The target is a helix-turn-helix protein from Phyllobacteriaceae: MAKGRLSADMRDVERPSHRAEAGRWLRQKREAAGLTQRELAEKVGVLYYTYISQVELGQGKIIPERWPAWAEALDVHPRIFSMKMLQSYEPFAYKMIFGDDELQ

The starting binder is a nanobody: QVQLVESGGGVVQPGRSLRLSCAASGFTFSSSGMGWYRQAPGKQRELVAYIYAYTSSTRYADSVKGRFTISRDNSKNTMYLQMNSLKPEDTAVYYCARMGYGISSPRYWGQGTQVTVSS

Computed backbone of the complex, before any changes:
């Protein structure tokens, strides 16, 4: 019982809500681009479209090396895409770089 | 400086084929999305085909799907458009374009090559 407290951390609490929000945003962009999940999988070079489904449900994340292909396929400026991924997957790093608001 | 030079246009009869080429220089070709556009007299320029930078996946306008094929050869910095089963409605100036970041962001244009399909 006391040991379960030590295994929980801020990343576990943050991950589901941020990834779910990113997943919904990604789905919206895919639908706006007129792509099925299968078409998006092909355009970003992943073997199984079920990975797209998992990411859209917040059950995974896109590794940074793949962000350029996803930004292109979703027709999103790569800076905007990267900021969204950081905000959703690495919120503490995002806050350190951009603050809550961004301005200097 | 970005340069895009189209070639392969001409006058052909309906049902015949043409292959357009776009020779590119002045940028990293292999990391750029590329497109073919066309403009018929009195009409707006329209996207015909797009080839993605990172996967070389393709998208086509509905009016050319199944007849036209876009491809690229990164070793030659060249993009192609194979145009089969040409129709009079395909008559236009065809432009090579370098895209900014995706299918909706053309940034640089070639000077165009005329394709005329008539009997």
């Amino acid at each position: 019982m006391a040991k379960g407290r030590l295994s929980a951390d801020m990343r576990d609490v943050e991950r589901p809500s941020h990834r779910a929000e990113a997943g919904r945003w990604l789905r919206q962009k895919r639908e706006a681009a007129g792509l099925t999940q299968r078409e998006l999988a092909e355009k970003v070079g992943v073997l199984y479209y079920t990975y797209i489904s998992q990411v859209e449900l917040g059950q995974g994340k896109i590794i940074p090396e793949r962000w350029p292909a996803w930004a292109e396929a979703l027709d999103v400026h790569p800076r905007i895409f990267s900021m969204k991924m950081l905000q959703s997957y690495e919120p503490f790093a995002y806050k350190m770089i951009f603050g809550d608001d961004e301005l200097q | 400086q970005v340069q895009l030079v189209e070639s392969g246009g001409g006058v052909v009869q309906p049902g015949r084929s043409l292959r357009l080429s776009c020779a590119a220089s002045g940028f990293t070709f292999s990391s750029s999305g590329m497109g073919w556009y066309r403009q018929a007299p009195g009409k707006q320029r329209e996207l015909v085909a797009y080839i993605y930078a990172y996967t070389s996946s393709t998208r086509y306008a509905d009016s050319v799907k199944g007849r036209f094929t876009i491809s690229r050869d990164n070793s030659k910095n060249t993009m192609y458009l194979q145009m089969n089963s040409l129709k009079p409605e395909d008559t236009a100036v065809y432009y090579c374009a370098r895209m900014g970041y995706g299918i909706s962001s053309p940034r640089y244009w070639g000077q165009g090559t005329q394709v005329t399909v008539s009997s």

Numbering runs sequentially along each chain, not by an antibody scheme. Every structure and binding outcome here is computed; nothing is measured.

The site spans helices and their adjoining loops. From the binder's CDR2, Y50 and the backbones of A53 and Y54 hydrogen-bond to target E72, while Y52, T55, S57, T58 and R59 gather around target K43. From CDR3, Y101 lies against the target's D75 to P78 stretch, and I103 and S104 hydrogen-bond to D75. Each candidate is built on and compared with the incumbent, the best design so far.

## Candidate 1

With S57K, Y101W and I103V, computed binding goes down sharply. In the incumbent, binder S57 hydrogen-bonds to target E42 and K43, while Y101 and I103 rest on the D75 loop. The model cannot place the variant reliably. A lysine beside target K43 or an oversized tryptophan could be responsible, but the edits cannot be separated.

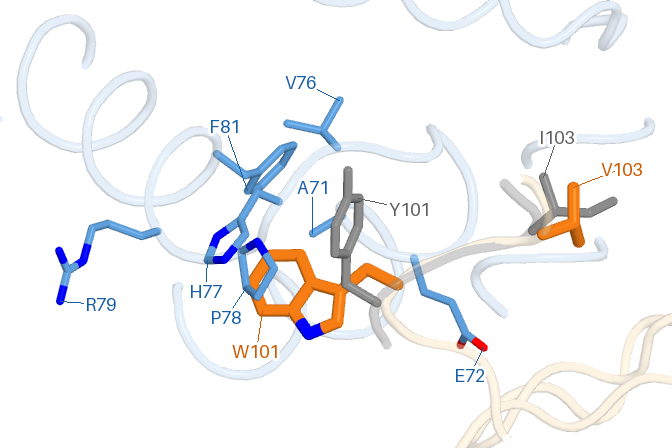
Y101W and I103V are overlaid on the incumbent's pose near target V76, H77 and P78, with old side chains gray, new ones orange and target residues blue. In every panel, a dashed line is a polar contact in that particular model; the text goes by what most predictions agree on, which may be fewer bonds.

## Candidate 2

R59K and G102Y make the nanobody far less likely to bind, by the model. Binder R59 hydrogen-bonds to the backbone of target A33 and leans on L35 and K43, while G102 grazes target E72 and D75. No convincing complex emerges. Lysine may lack arginine's reach, and tyrosine may not fit where glycine sits.

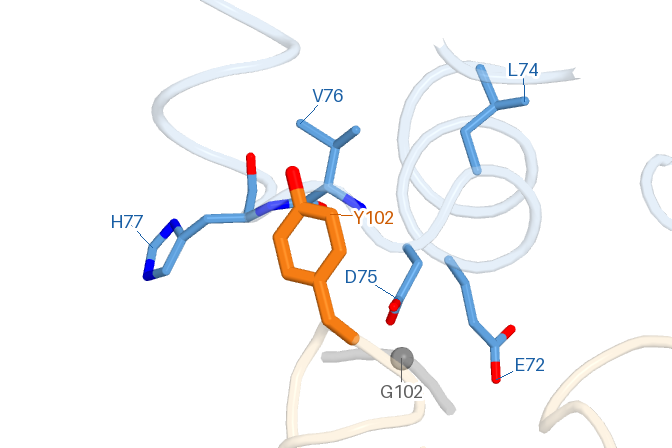
G102Y is laid onto the incumbent's pose beside target E72 and D75.

## Candidate 3

The variant carrying S57E and G102R is predicted to bind much more weakly. The charges look complementary, with glutamate near target K43 and arginine near target E72 and D75, yet the binding mode becomes uncertain. Both edits put long side chains in place of small ones, and the glutamate may also be repelled by target E42.

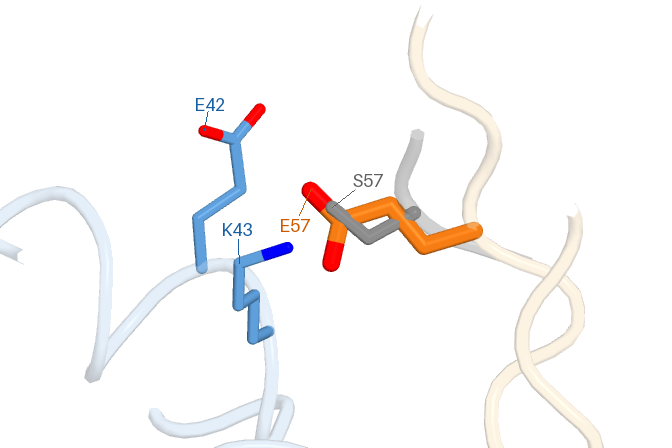
S57E is shown with target E42 and K43.

## Candidate 4

G33S and A53K together are predicted to bind far worse. Both positions adjoin target E72: binder G33, in CDR1, brushes it, and A53 bonds to it through the backbone. A lysine could keep that backbone bond, so crowding is one guess, but there is no dependable structure to check it against.

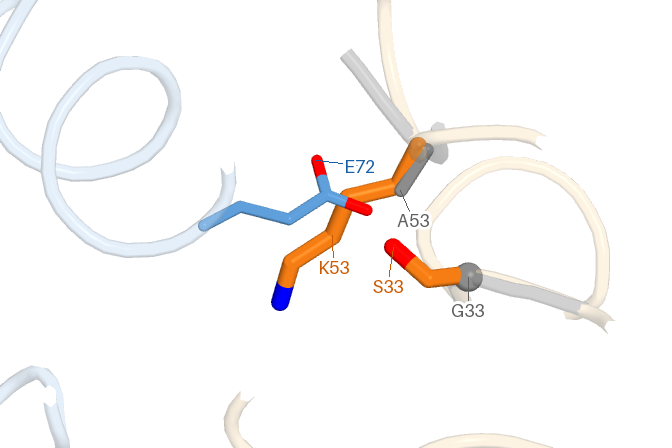
A53K and G33S are superimposed on the incumbent's pose at target E72.

## Candidate 5

After T55S and S57Y, computed binding falls steeply. Binder T55 hydrogen-bonds to the backbone of target K43 and nestles against K43 and V44. Serine lacks threonine's methyl group, and tyrosine at 57 may be too large beside target E42 and K43. The model settles on no clear pose.

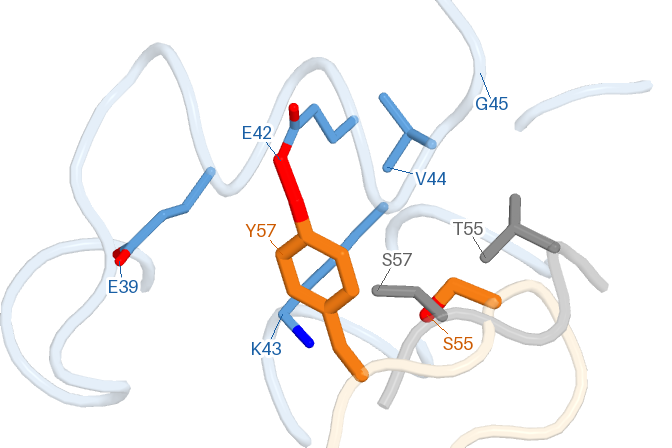
T55S and S57Y appear beside target E42, K43 and V44.

## Candidate 6

Y52R with S104Q is much less likely to bind, by the model. Binder Y52 lies across target K43, E72 and A73, bridging two helices, and S104 holds target D75 by both backbone and side chain. Arginine would bring positive charge toward K43, and glutamine may overshoot D75, though the variant's own contacts are unresolved.

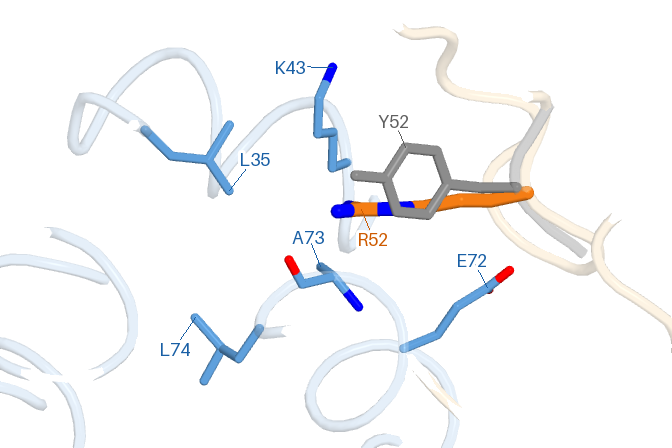
Y52R is overlaid on the incumbent's pose among target K43, E72 and A73.

## Candidate 7

Y52R, Y54F and Y101T send computed binding far down. All three binder tyrosines provide packing, Y54 against target P68, A69 and E72. Phenylalanine keeps its ring, so the rings lost at 52 and 101 are the likelier reason that the model finds no reliable fit.

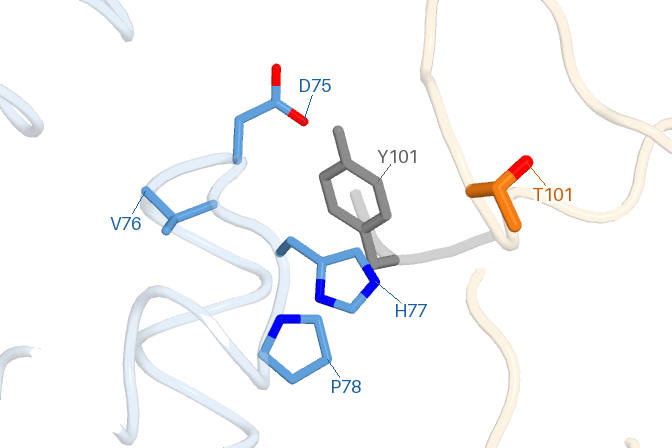
Y101T is laid onto the incumbent's pose along target D75 to P78.

## Candidate 8

With F29I, G33S and G102S, the nanobody is predicted to bind more weakly. Binder position 29 makes no lasting contact before or after. Each serine gains a hydrogen bond, S33 to target E72 and S102 to target D75. However, binder I103 and S104 lose their backbone bonds to D75, and Y101 no longer rests on it. The new bonds seem to come at the cost of a better CDR3 arrangement.

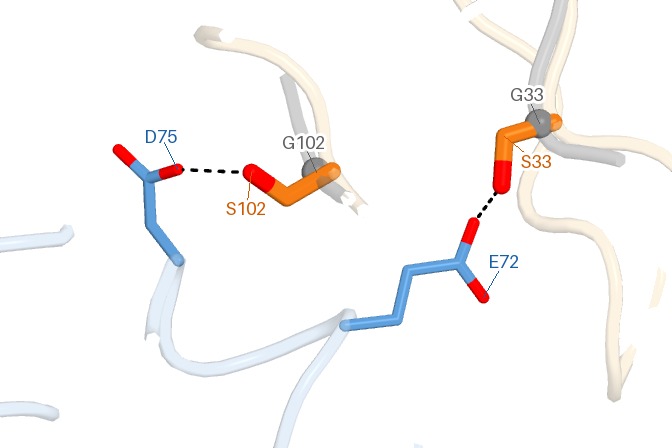
G102S and G33S are shown with target D75 and E72.

## Candidate 9

F29V and S57A are predicted to bind better, and this candidate replaces the starting design as incumbent. Binder A57 still sits against target K43 but gives up serine's hydrogen bonds to E42 and K43, and V29 has no steady contact. The contacts do not explain the gain, though exposed hydrogen bonds are often worth little because water competes for them.

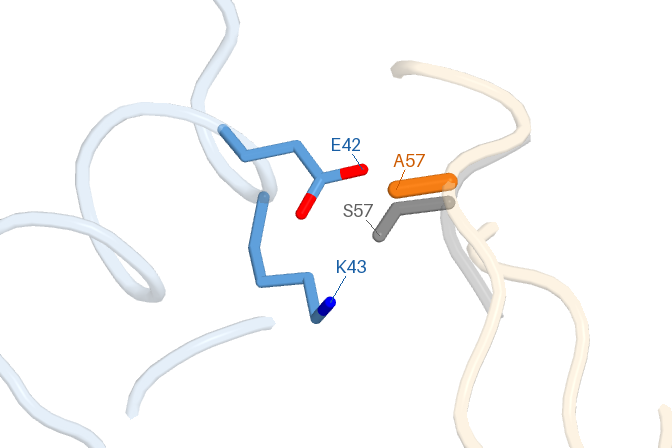
S57A sits beside target E42 and K43.

## Candidate 10

T55K and Y101A make binding far less likely, by the model, which no longer places the nanobody with confidence. Alanine removes the ring that covers target D75 to P78. Lysine replaces a compact threonine bonded to the backbone of target K43, bringing like charges together. Either could be costly.

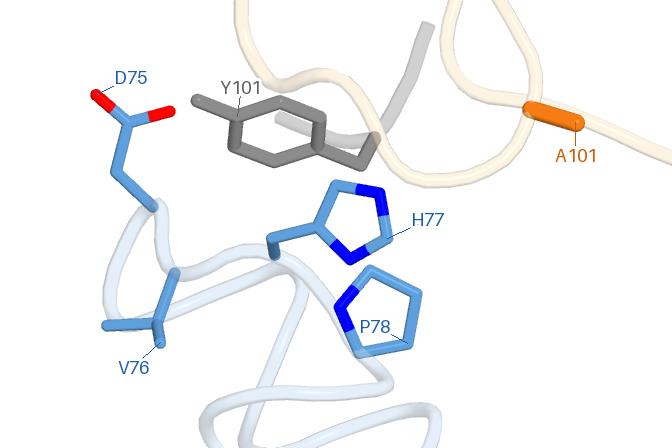
Y101A is superimposed on the incumbent's pose against target D75 to P78.

## Candidate 11

For Y50G, I51L and I103R, predicted binding is much weaker. In the incumbent, binder Y50 hydrogen-bonds to target E72, I51 only skims it, and I103 lies on target D75. Arginine might seem suited to that aspartate, but no trustworthy pose results. Deleting the Y50 side chain is a plausible cause, though it is not isolated.

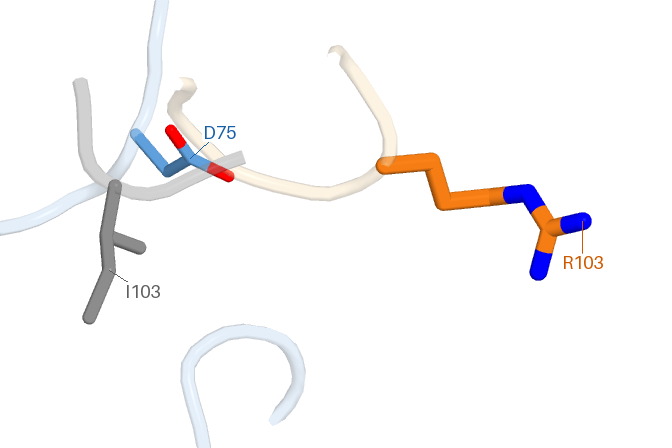
I103R is overlaid on the incumbent's pose next to target D75.

## Candidate 12

With S31D, A53K and S56G, computed binding goes up, and all three edits are carried forward. Binder K53 keeps the backbone bond to target E72, while positions 31 and 56 make no steady contact in either design. The contacts leave the gain unexplained; favorable charge near E72 or an easier turn through glycine might contribute. A53K also appears in candidate 4, so that loss probably reflects G33S or the different background.

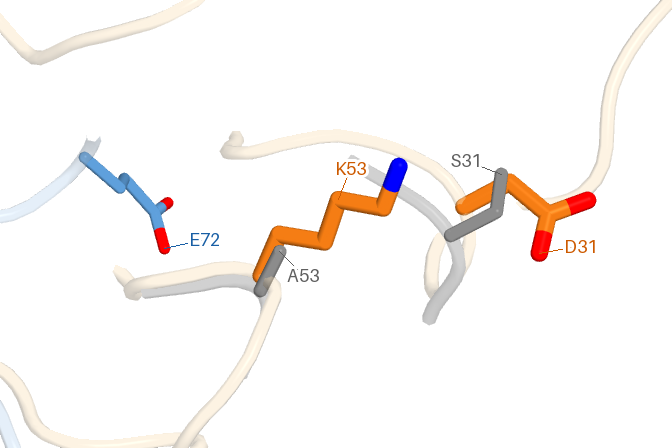
A53K and S31D are shown with target E72.

## Candidate 13

T58G and Y101N are predicted to bind far worse. Binder G58 retains the backbone bond to target K43. N101, however, packs only against target H77, where tyrosine spans D75 to P78, and binder S104 loses its backbone bond to D75. This suggests that the ring both covers the target and steadies CDR3, although glycine's flexibility may also cost something.

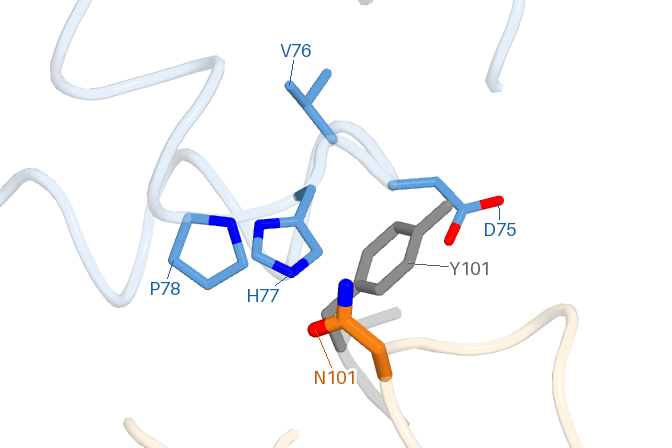
Y101N faces target D75, V76, H77 and P78.

## Candidate 14

G102E and S104N bring a large drop in computed binding. Glutamate places a negative charge where binder G102 lightly touches two target acids, E72 and D75, and asparagine may upset the bonds from S104 to D75. Repulsion is a reasonable reading, but the variant's pose is too uncertain to confirm it.

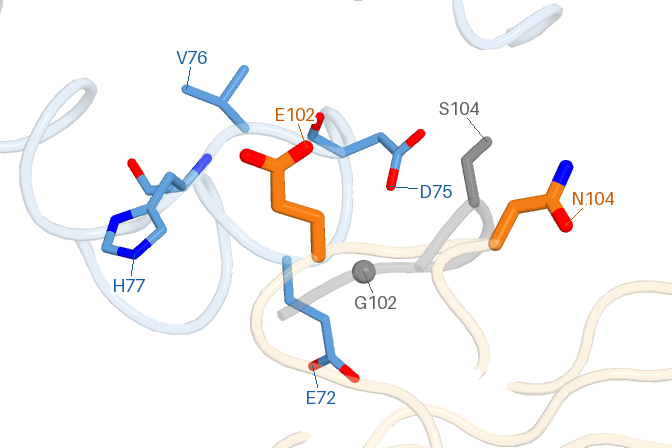
G102E and S104N are laid onto the incumbent's pose near target E72 and D75.

## Candidate 15

With K53R and Y54F, the nanobody is predicted to bind more tightly and becomes the incumbent. Both binder residues keep their backbone bonds to target E72, and F54 covers target P68, A69 and E72 as tyrosine does. The hydroxyl appears dispensable, but the unchanged contacts do not reveal which edit helps.

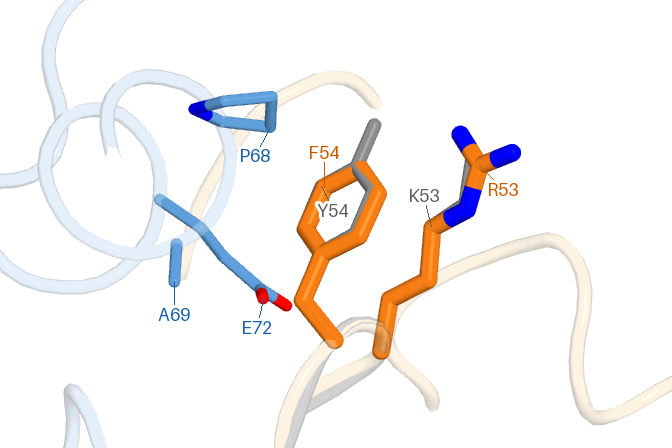
Y54F and K53R appear with target P68, A69 and E72.

## Candidate 16

G33T, Y52V and I103L leave the design much less likely to bind, by the model, and without a well-defined pose. Valine probably cannot span target K43, E72 and A73 as binder Y52 does. Threonine also adds bulk beside target E72, and leucine reshapes the side chain resting on target D75.

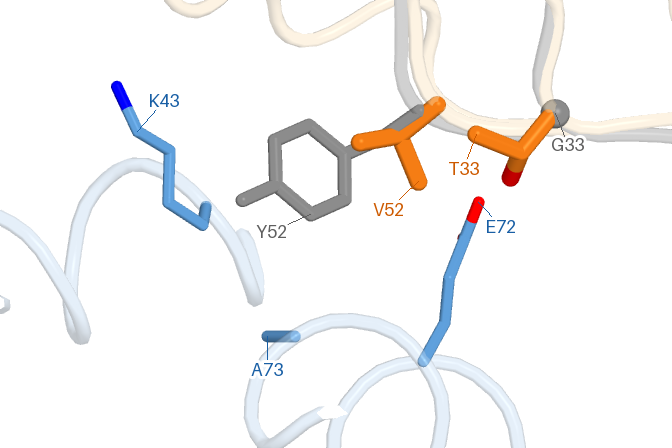
Y52V and G33T are overlaid on the incumbent's pose by target K43, E72 and A73.

## Candidate 17

G33H plus T58Q is predicted to bind far more weakly. Binder T58 bonds to target K43 through its backbone, which glutamine could also do, whereas histidine adds a ring where G33 just meets target E72. Crowding at 33 seems the likelier problem, though the model offers no firm placement.

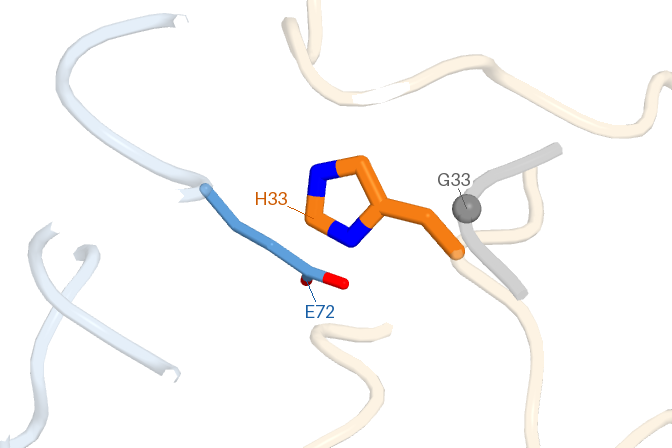
G33H is shown beside target E72.

## Candidate 18

With R53A, F54Y and S104T, computed binding goes down greatly. Binder positions 53 and 54 return to their starting residues and keep their bonds to target E72. T104 keeps both bonds to target D75 and even adds packing, so the contacts do not account for the loss. The reversions may undo earlier gains, and threonine's branch may strain CDR3.

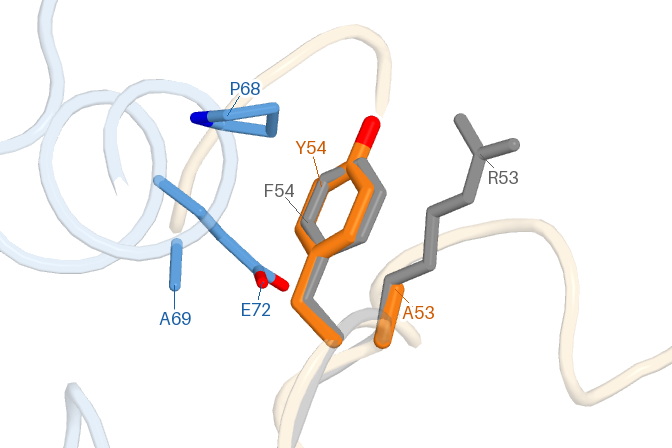
F54Y and R53A are drawn with target P68, A69 and E72.

## The final design

Candidate 15 is the best overall and is predicted to bind far better than the start, with a confidently modelled interface. It carries F29V, S31D, A53R, Y54F, S56G and S57A.

Its sequence is: QVQLVESGGGVVQPGRSLRLSCAASGFTVSDSGMGWYRQAPGKQRELVAYIYRFTGATRYADSVKGRFTISRDNSKNTMYLQMNSLKPEDTAVYYCARMGYGISSPRYWGQGTQVTVSS

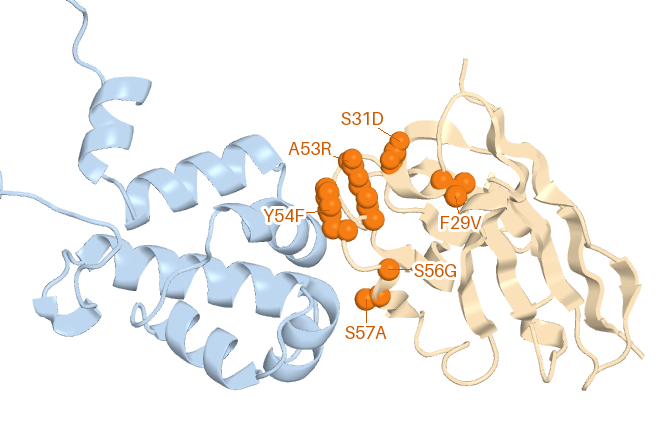
The whole final complex shows the target in pale blue and the binder in pale orange, with side chains that differ from the start as orange spheres.

## What this target wants

The predictions favor a binder that holds target K43, E72 and D75, in large part through backbone hydrogen bonds from binder positions 53, 54, 58, 103 and 104. Around these, they favor Y50 bonding to target E72 and aromatic rings at 52, 54 and 101 for packing. The best design also keeps T55 and R59 bonded to the target's backbone, and I103 and the small polar S104 at target D75. Its predicted gains accompany a positive residue at 53, phenylalanine at 54 and alanine at 57, along with edits at 29, 31 and 56 that make no steady contact.

Because the edits come in groups, these preferences are inferences. The predictions disfavor replacing binder glycines 33 and 102, putting large side chains at 57, and removing the rings at 50, 52 or 101. They favor preserving the backbone bonds to target D75 over adding side-chain hydrogen bonds nearby.